# Editing a minibinder against a GFA family protein

The target, a GFA family protein from Pseudomonadota: MEGHCLCGAVRFSAPDAKDIGVCHCGFCRRWGGGPLLATHCGTSVSFTGAERITVYASSGWAERAFCNQCGTHLYYRLLATGEYFIPAGTSIRTTW

The starting design, an 89-residue minibinder: GKVRVIPVVAPNGEEYYVHLKYEEKYEKPVEELLSDKSSKNFLKSSLFGFIHEHEDGDTVDILFKDKIIRLIKEKGKNPNEIIVDVKVQ

Modelled complex:
Amino acid sequence: MEGHCLCGAVRFSAPDAKDIGVCHCGFCRRWGGGPLLATHCGTSVSFTGAERITVYASSGWAERAFCNQCGTHLYYRLLATGEYFIPAGTSIRTTW
Amino acid sequence: GKVRVIPVVAPNGEEYYVHLKYEEKYEKPVEELLSDKSSKNFLKSSLFGFIHEHEDGDTVDILFKDKIIRLIKEKGKNPNEIIVDVKVQ
Repeated sequence: MEGHCLCGAVRFSAPDAKDIGVCHCGFCRRWGGGPLLATHCGTSVSFTGAERITVYASSGWAERAFCNQCGTHLYYRLLATGEYFIPAGTSIRTTW
Repeated sequence: GKVRVIPVVAPNGEEYYVHLKYEEKYEKPVEELLSDKSSKNFLKSSLFGFIHEHEDGDTVDILFKDKIIRLIKEKGKNPNEIIVDVKVQ
């Protein structure tokens, strides 16, 4: 699957994934203004426009990243495994 | 009820034990989730959040087949013991 931030400066590609999760925790709600609806994309995620990515170490175990031009949230990443959770709305899909 | 115990090793090497607790009527969908490689991996990766970021009552939903598998963090009795209540919609 492929996707991009709102302004298009950051793009990503990942293997197709069908699993969708919704995290209702305080970190996710504070970060995005509501529950995080995300796909688990594993470790094989690539980005273009990486100079526009700002990474915030949200805990000792995870980081959260966003486009520093438009603010679009790009991923949550587990440091222990390198696994990415990508907000579902950034992907180019017609259905879920 | 039923209980499944999943060991998780933190980056610092510390071991945690996540207890998935659910009513017997949910056993089939829970076993199906755990038998599917992709959904099992999603679940296991989510357990890191329950260990170090989530507060009691925090919830993760996994959309699996035509069901919603809801994981709710509950208070554990020991620091390395995490209790997760599982409900199926």

The site includes a target strand, Ile20 to Cys23, flanked by Asp19 and His24. Binder strand 3 pairs with this stretch through backbone hydrogen bonds. Binder helix 2 lies across the target's His40, Leu78, Glu83 and Phe85, while binder loops reach its Cys25, Phe27, Ser59, Trp61 and Tyr76.

All structures and binding outcomes here are computational estimates, and none has been measured. Each mutant is built on, and compared with, the best design so far, called the reference. Edits always refer to the binder.

## Mutant 1

With glutamate 53 changed to methionine, aspartate 58 to glycine and leucine 63 to isoleucine, the predicted interface is worse than that of the starting design, which remains the reference.

Binder Glu53 forms hydrogen bonds with target Ser59 and Tyr76 and a salt bridge with target Arg64, chemistry that methionine cannot reproduce. Glycine may also loosen strand 3. However, the mutant cannot be placed reliably on the target, and no single edit can be blamed.

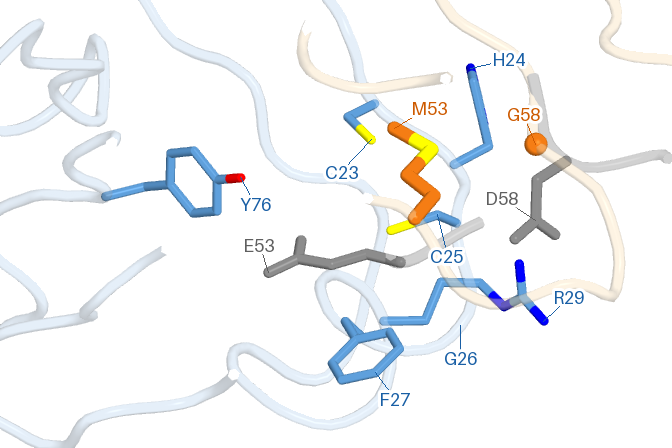
Glutamate 53 to methionine and aspartate 58 to glycine near target Cys25, Phe27 and Tyr76, with old side chains gray, new ones orange and target residues blue. Each close-up shows one of several predicted models, with close polar atoms joined by dashes; a bond that most other predictions lack is treated as absent in the text.

## Mutant 2

Provided threonine 59 is changed to serine, the binder's hold is predicted to tighten. The edit enters the reference.

Serine keeps the backbone hydrogen bond to target His24 but, lacking threonine's methyl group, no longer presses against that residue. Less bulk may let the paired strands settle more comfortably. Elsewhere, binder Ser45 and Phe48 lose contact with target Phe85 and Trp61, respectively.

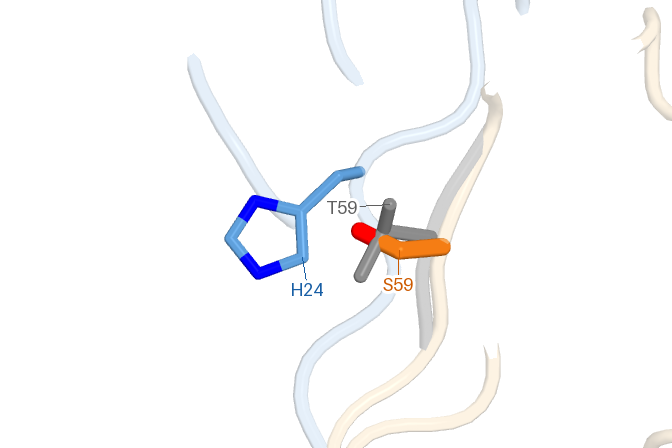
Threonine 59 to serine beside target His24.

## Mutant 3

Changing alanine 10 to arginine, phenylalanine 42 to methionine and isoleucine 62 to threonine leaves predicted affinity greatly diminished. The reference stands.

Binder Phe42 spans target Asp19, Ile20, Gly21, His40 and Phe85, whereas methionine reaches only Asp19 and His40. Binder Ser38 and Ser39 also lose their hydrogen bonds to Asp19. Removing the broad ring plausibly outweighs the new arginine's contact with target Trp61, though the edits cannot be separated.

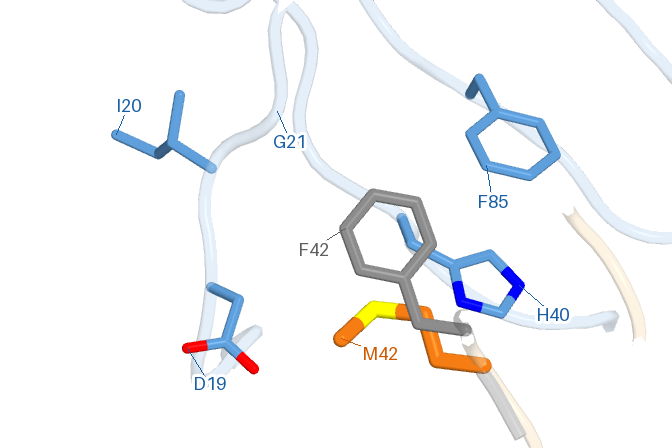
Phenylalanine 42 to methionine among target Asp19, Ile20, His40 and Phe85.

## Mutant 4

Should the binder carry serine 45 to phenylalanine, its affinity is expected to fall, so the edit is dropped.

The serine hydroxyl donates a hydrogen bond to target Glu83. Phenylalanine trades this for packing against target Tyr76 and Phe85, while binder Phe42 loses touch with target Asp19 and Ile20. The added ring may push the helix out of position.

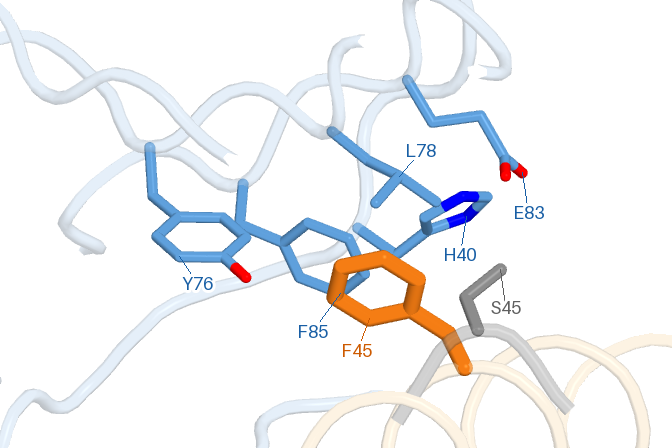
Serine 45 to phenylalanine near target Tyr76, Glu83 and Phe85.

## Mutant 5

For lysine 67 to arginine, the modelled interface is worse than that of the reference, and lysine stays.

Both side chains are positive, and neither makes lasting contact with the target from strand 4. The contacts do not explain this result.

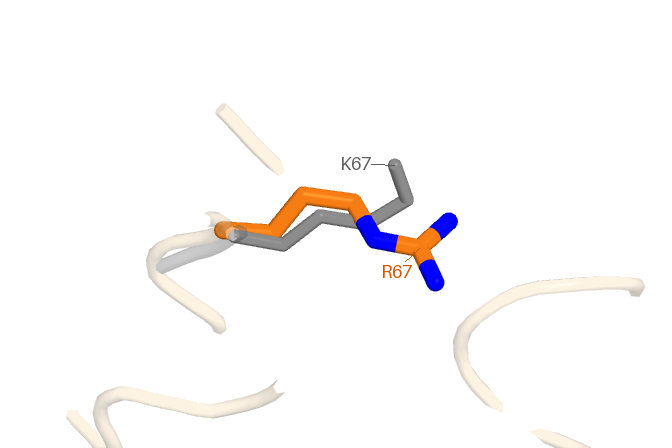
Lysine 67 to arginine, with no target residue close enough to draw.

## Mutant 6

With phenylalanine 48 changed to leucine, serine 59 to glutamate and valine 60 to alanine, the binder's hold is predicted to loosen sharply. None is kept.

In the reference, these positions meet target Leu78, His24 and Cys23, respectively. Shrinking two hydrophobic side chains while adding a charge could disturb both helix and strand, but the mutant's placement is too uncertain to show how.

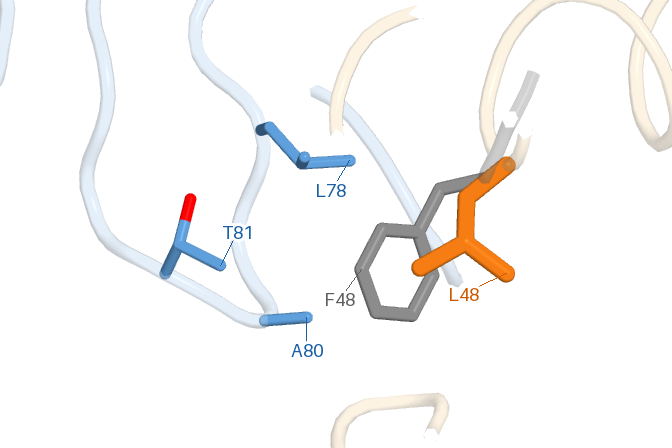
Phenylalanine 48 to leucine, overlaid on the reference pose near target Leu78, Ala80 and Thr81.

## Mutant 7

Serine 38 to valine leaves computed affinity diminished, and the reference is unchanged.

On helix 2, serine forms a hydrogen bond with target Asp19. Valine has no hydroxyl and only grazes that residue, so the cost probably comes from offering a nonpolar group to a carboxylate.

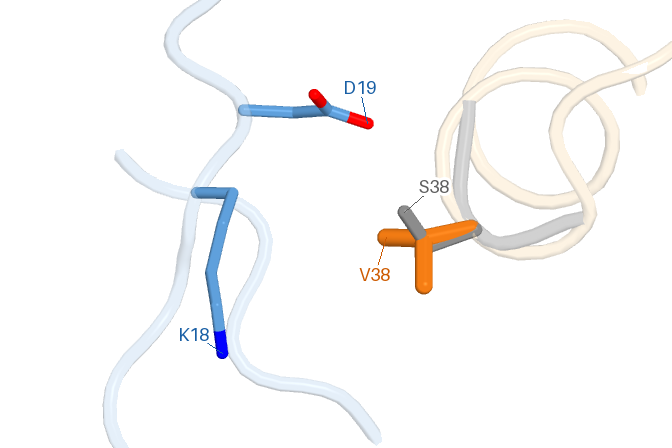
Serine 38 to valine near target Lys18 and Asp19.

## Mutant 8

Should the binder carry phenylalanine 48 to leucine, glutamate 53 to alanine and leucine 63 to isoleucine, its predicted affinity falls steeply. All three are discarded.

Binder Leu48 still meets target Leu78 and adds Trp61, and binder Ile63 preserves the pairing with target Ile20. Alanine, however, forfeits the hydrogen bonds to target Ser59 and Tyr76 and merely brushes Phe27. That makes position 53 the likeliest cause, without isolating it.

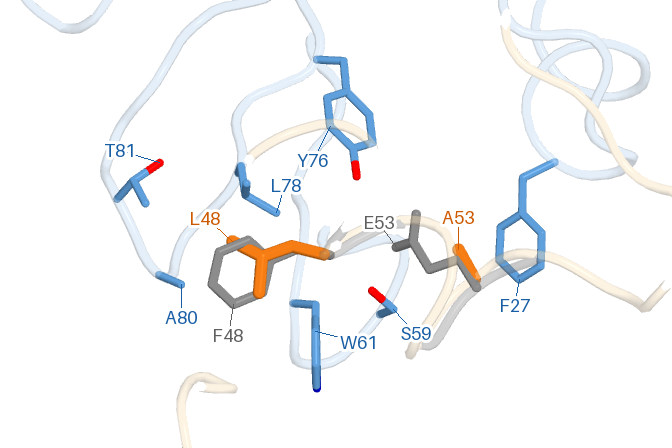
Glutamate 53 to alanine and phenylalanine 48 to leucine near target Phe27, Ser59, Trp61, Tyr76 and Leu78.

## Mutant 9

For phenylalanine 50 to methionine, the predicted interface is better, and this mutant becomes the reference.

Neither side chain steadily touches the target from this helix 2 position, but binder Glu53 gains contact with target Trp61. Flexible methionine may let the following loop adjust, an indirect effect that the contacts cannot establish.

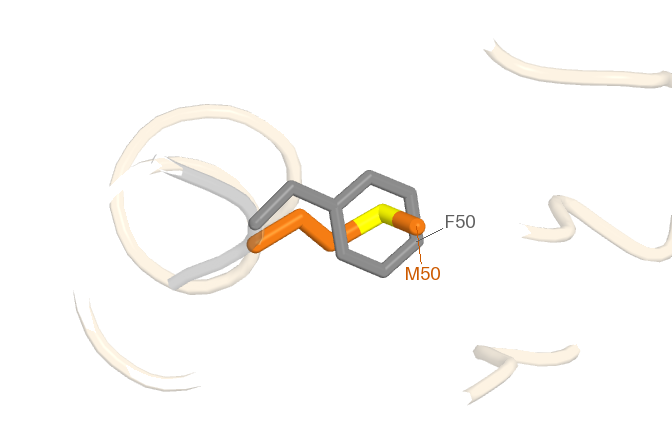
Phenylalanine 50 to methionine, with no target residue in drawing range.

## Mutant 10

Provided lysine 21 is changed to tyrosine, the binder's hold is expected to stay about the same. The reference keeps lysine.

Neither residue engages the target from strand 2, which may be why exchanging a charge for an aromatic ring matters so little.

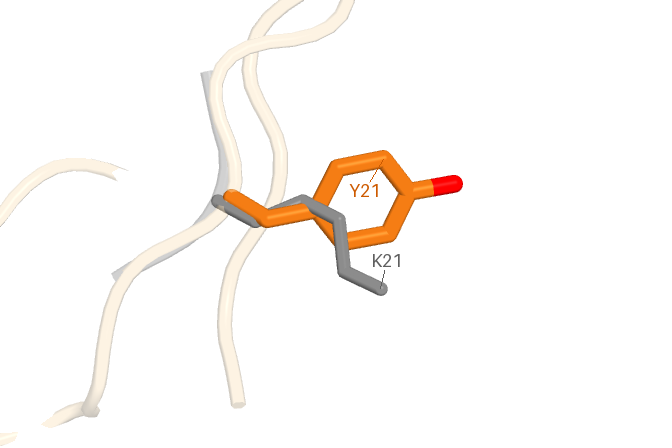
Lysine 21 to tyrosine, with no target residue near enough to show.

## Mutant 11

Lysine 67 to arginine, tried on the current reference, leaves predicted affinity roughly retained. It is not adopted.

Again, neither side chain has a stable target partner. The edit fared worse before Met50 entered the binder, a difference the contacts leave unexplained.

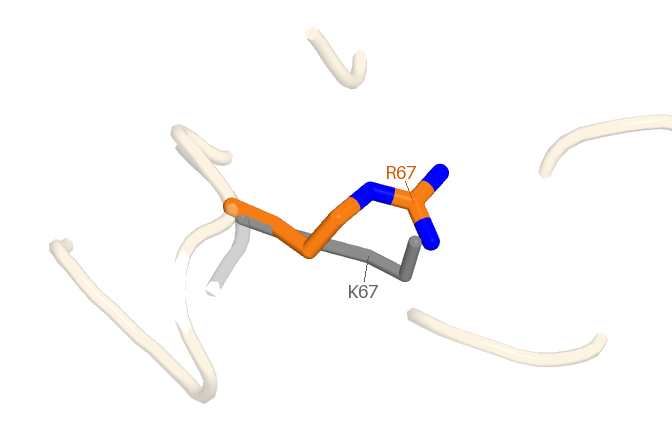
Lysine 67 to arginine, with no target residue close enough to appear.

## Mutant 12

Should the binder carry phenylalanine 42 to glutamate, its modelled affinity falls sharply. Phenylalanine stays.

Of the ring's broad packing, only the contact with target His40 survives. The new carboxylate sits close to target Asp19, which loses its hydrogen bond from binder Ser38. Lost packing and repulsion between like charges probably act together.

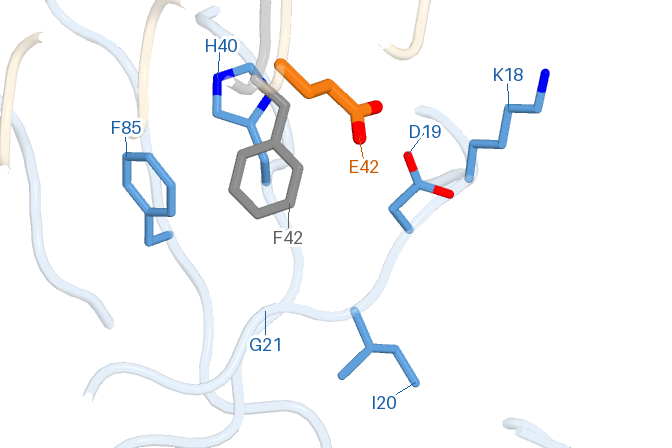
Phenylalanine 42 to glutamate among target Asp19, Ile20, His40 and Phe85.

## Mutant 13

For serine 59 to valine, the computed interface is worse than that of the reference, which keeps serine.

The backbone bond to target His24 persists and packing against it returns, while binder Ser38 loses its bond to target Asp19. Valine is branched like the original threonine, supporting the idea that bulk here is unwelcome.

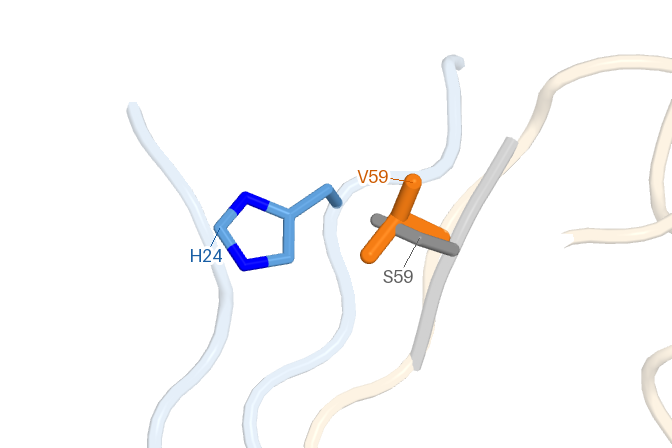
Serine 59 to valine beside target His24.

## Mutant 14

With arginine 70 changed to tyrosine, the binder's hold is predicted to loosen, and the edit is set aside.

Arginine on strand 4 just reaches target His24, whereas tyrosine finds no lasting partner. Elsewhere, binder Ser38 loses its bond to target Asp19, and binder Ser45 gains contact with target Phe85. These scattered changes offer no clear cause.

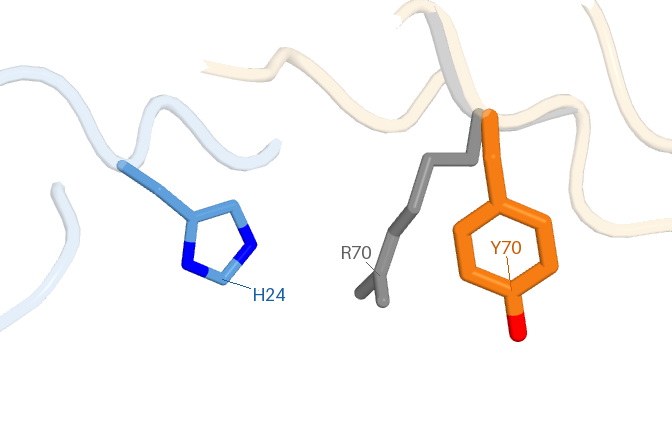
Arginine 70 to tyrosine near target His24.

## Mutant 15

Histidine 52 to glycine leaves predicted affinity diminished, so histidine remains.

This loop histidine rests against target Trp61. Glycine hardly reaches it, and binder Glu53 loses its contact there too. Binder Ala10 and Tyr16 now touch the tryptophan, but apparently cannot make up for the missing ring and a more flexible loop.

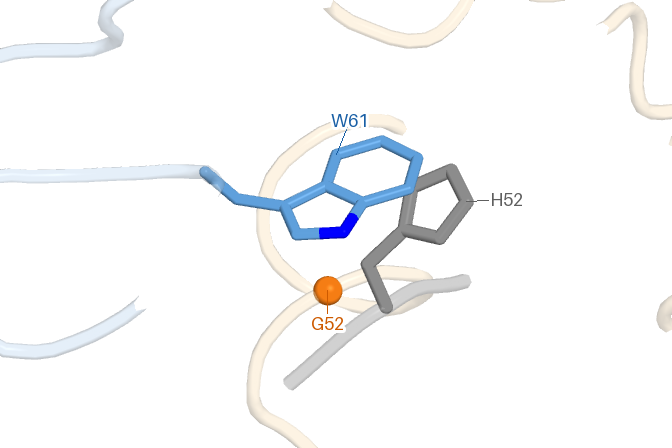
Histidine 52 to glycine beside target Trp61.

## Mutant 16

Should the binder carry serine 59 to glutamine, its affinity is expected to fall. The reference stands.

Glutamine keeps the backbone bond and leans on target His24. Threonine, valine and glutamine differ in polarity, yet all add this contact and all trail serine, which suggests that size is what matters here.

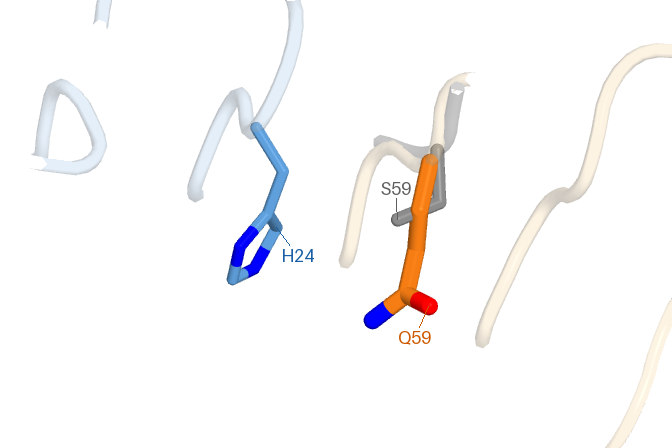
Serine 59 to glutamine beside target His24.

## Mutant 17

For aspartate 61 to asparagine, the predicted interface is far worse than that of the reference. Aspartate is kept.

Asparagine preserves strand 3's backbone bond and packing with target Val22 but loses the hydrogen bond to target His24. Binder Ser38 also lets go of target Asp19. Since aspartate and asparagine are nearly the same size, the histidine appears to favor a charged acceptor.

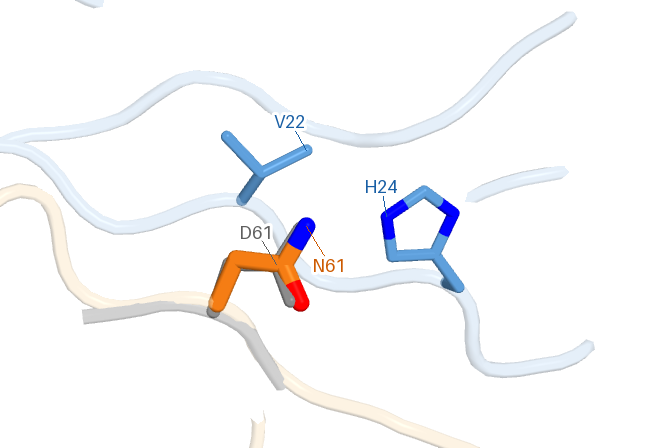
Aspartate 61 to asparagine near target Val22 and His24.

## Mutant 18

With proline 11 changed to leucine, serine 38 to histidine and leucine 63 to valine, the binder's modelled hold loosens greatly. None is carried forward.

Binder Leu11 keeps target Ala80 and adds Trp61, and binder Val63 still pairs with target Ile20. Histidine abandons the bond to target Asp19 and rests against its neighbor Lys18. That loss, a less rigid loop or the smaller valine could each contribute.

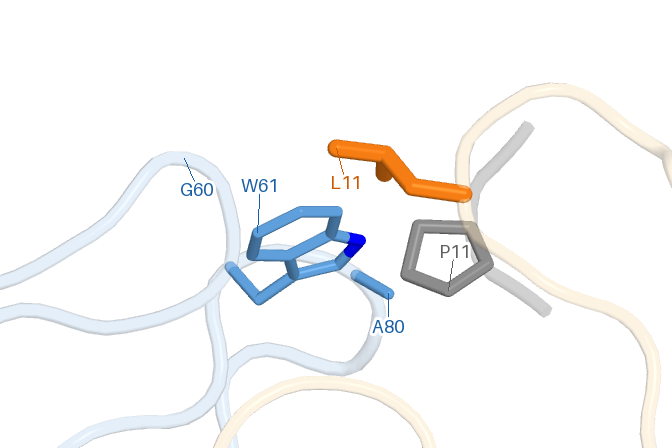
Proline 11 to leucine near target Gly60, Trp61 and Ala80.

## Mutant 19

Changing serine 46 to valine, phenylalanine 48 to lysine and glutamate 53 to aspartate leaves predicted affinity improved. All three enter the reference.

Binder Val46, like the serine before it, has no stable target contact, and position 48 shifts from target Leu78 to Thr81. The shorter Asp53 loses target Tyr76 but still touches target Phe27 and Trp61 and bonds to target Ser59. Binder Asn12 and Ser45 gain contacts with target Trp61 and His40, respectively, while a few others lapse, including binder Ser38's bond to target Asp19. The helix and loops may sit better overall, but no one edit can take the credit.

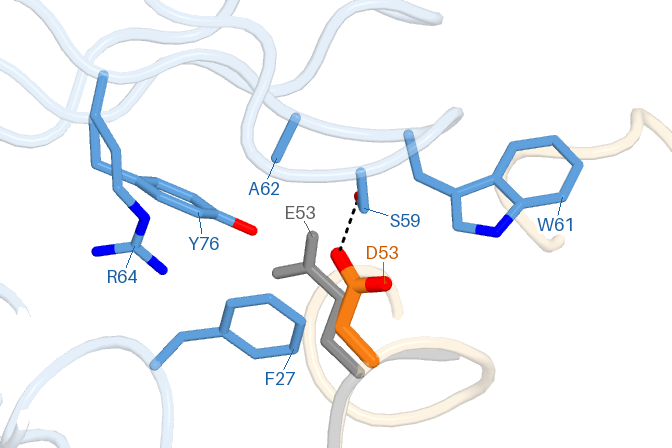
Glutamate 53 to aspartate near target Phe27, Ser59, Trp61 and Tyr76.

## What this target wants from a binder

Mutant 19 is the overall best, with predicted binding far better than at the start. It carries serine 46 to valine, phenylalanine 48 to lysine, phenylalanine 50 to methionine, glutamate 53 to aspartate and threonine 59 to serine.

Its sequence: GKVRVIPVVAPNGEEYYVHLKYEEKYEKPVEELLSDKSSKNFLKSVLKGMIHDHEDGDSVDILFKDKIIRLIKEKGKNPNEIIVDVKVQ

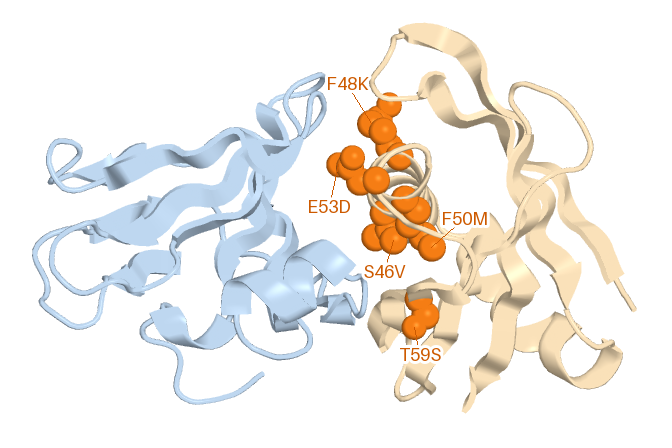
The final complex, with the target pale blue, the binder pale orange and side chains that differ from the start as orange spheres.

The predictions favor a binder strand whose positions 59, 61 and 63 pair with the backbone of target His24, Val22 and Ile20. Along it, they prefer a small serine at 59 and an aspartate at 61 to bond with His24. Leucine remains at 63, although alternatives appear only in combined edits.

On the binder's helix, they favor a broad aromatic ring at 42 and a small hydroxyl-bearing residue at 45, facing target Glu83. Position 48 need not be aromatic, at least alongside the accompanying edits, and methionine at 50 seems to help indirectly. Serine is preferred at 38, though the best design does without its hydrogen bond. In the loop after the helix, they favor histidine at 52 against target Trp61 and an acidic residue at 53 that reaches target Ser59.

They argue against placing a negative charge at 42 beside target Asp19, adding bulk at 45 or 59, stripping the side chain from 52, or neutralizing 61. Extra contact alone does not reliably improve predicted binding.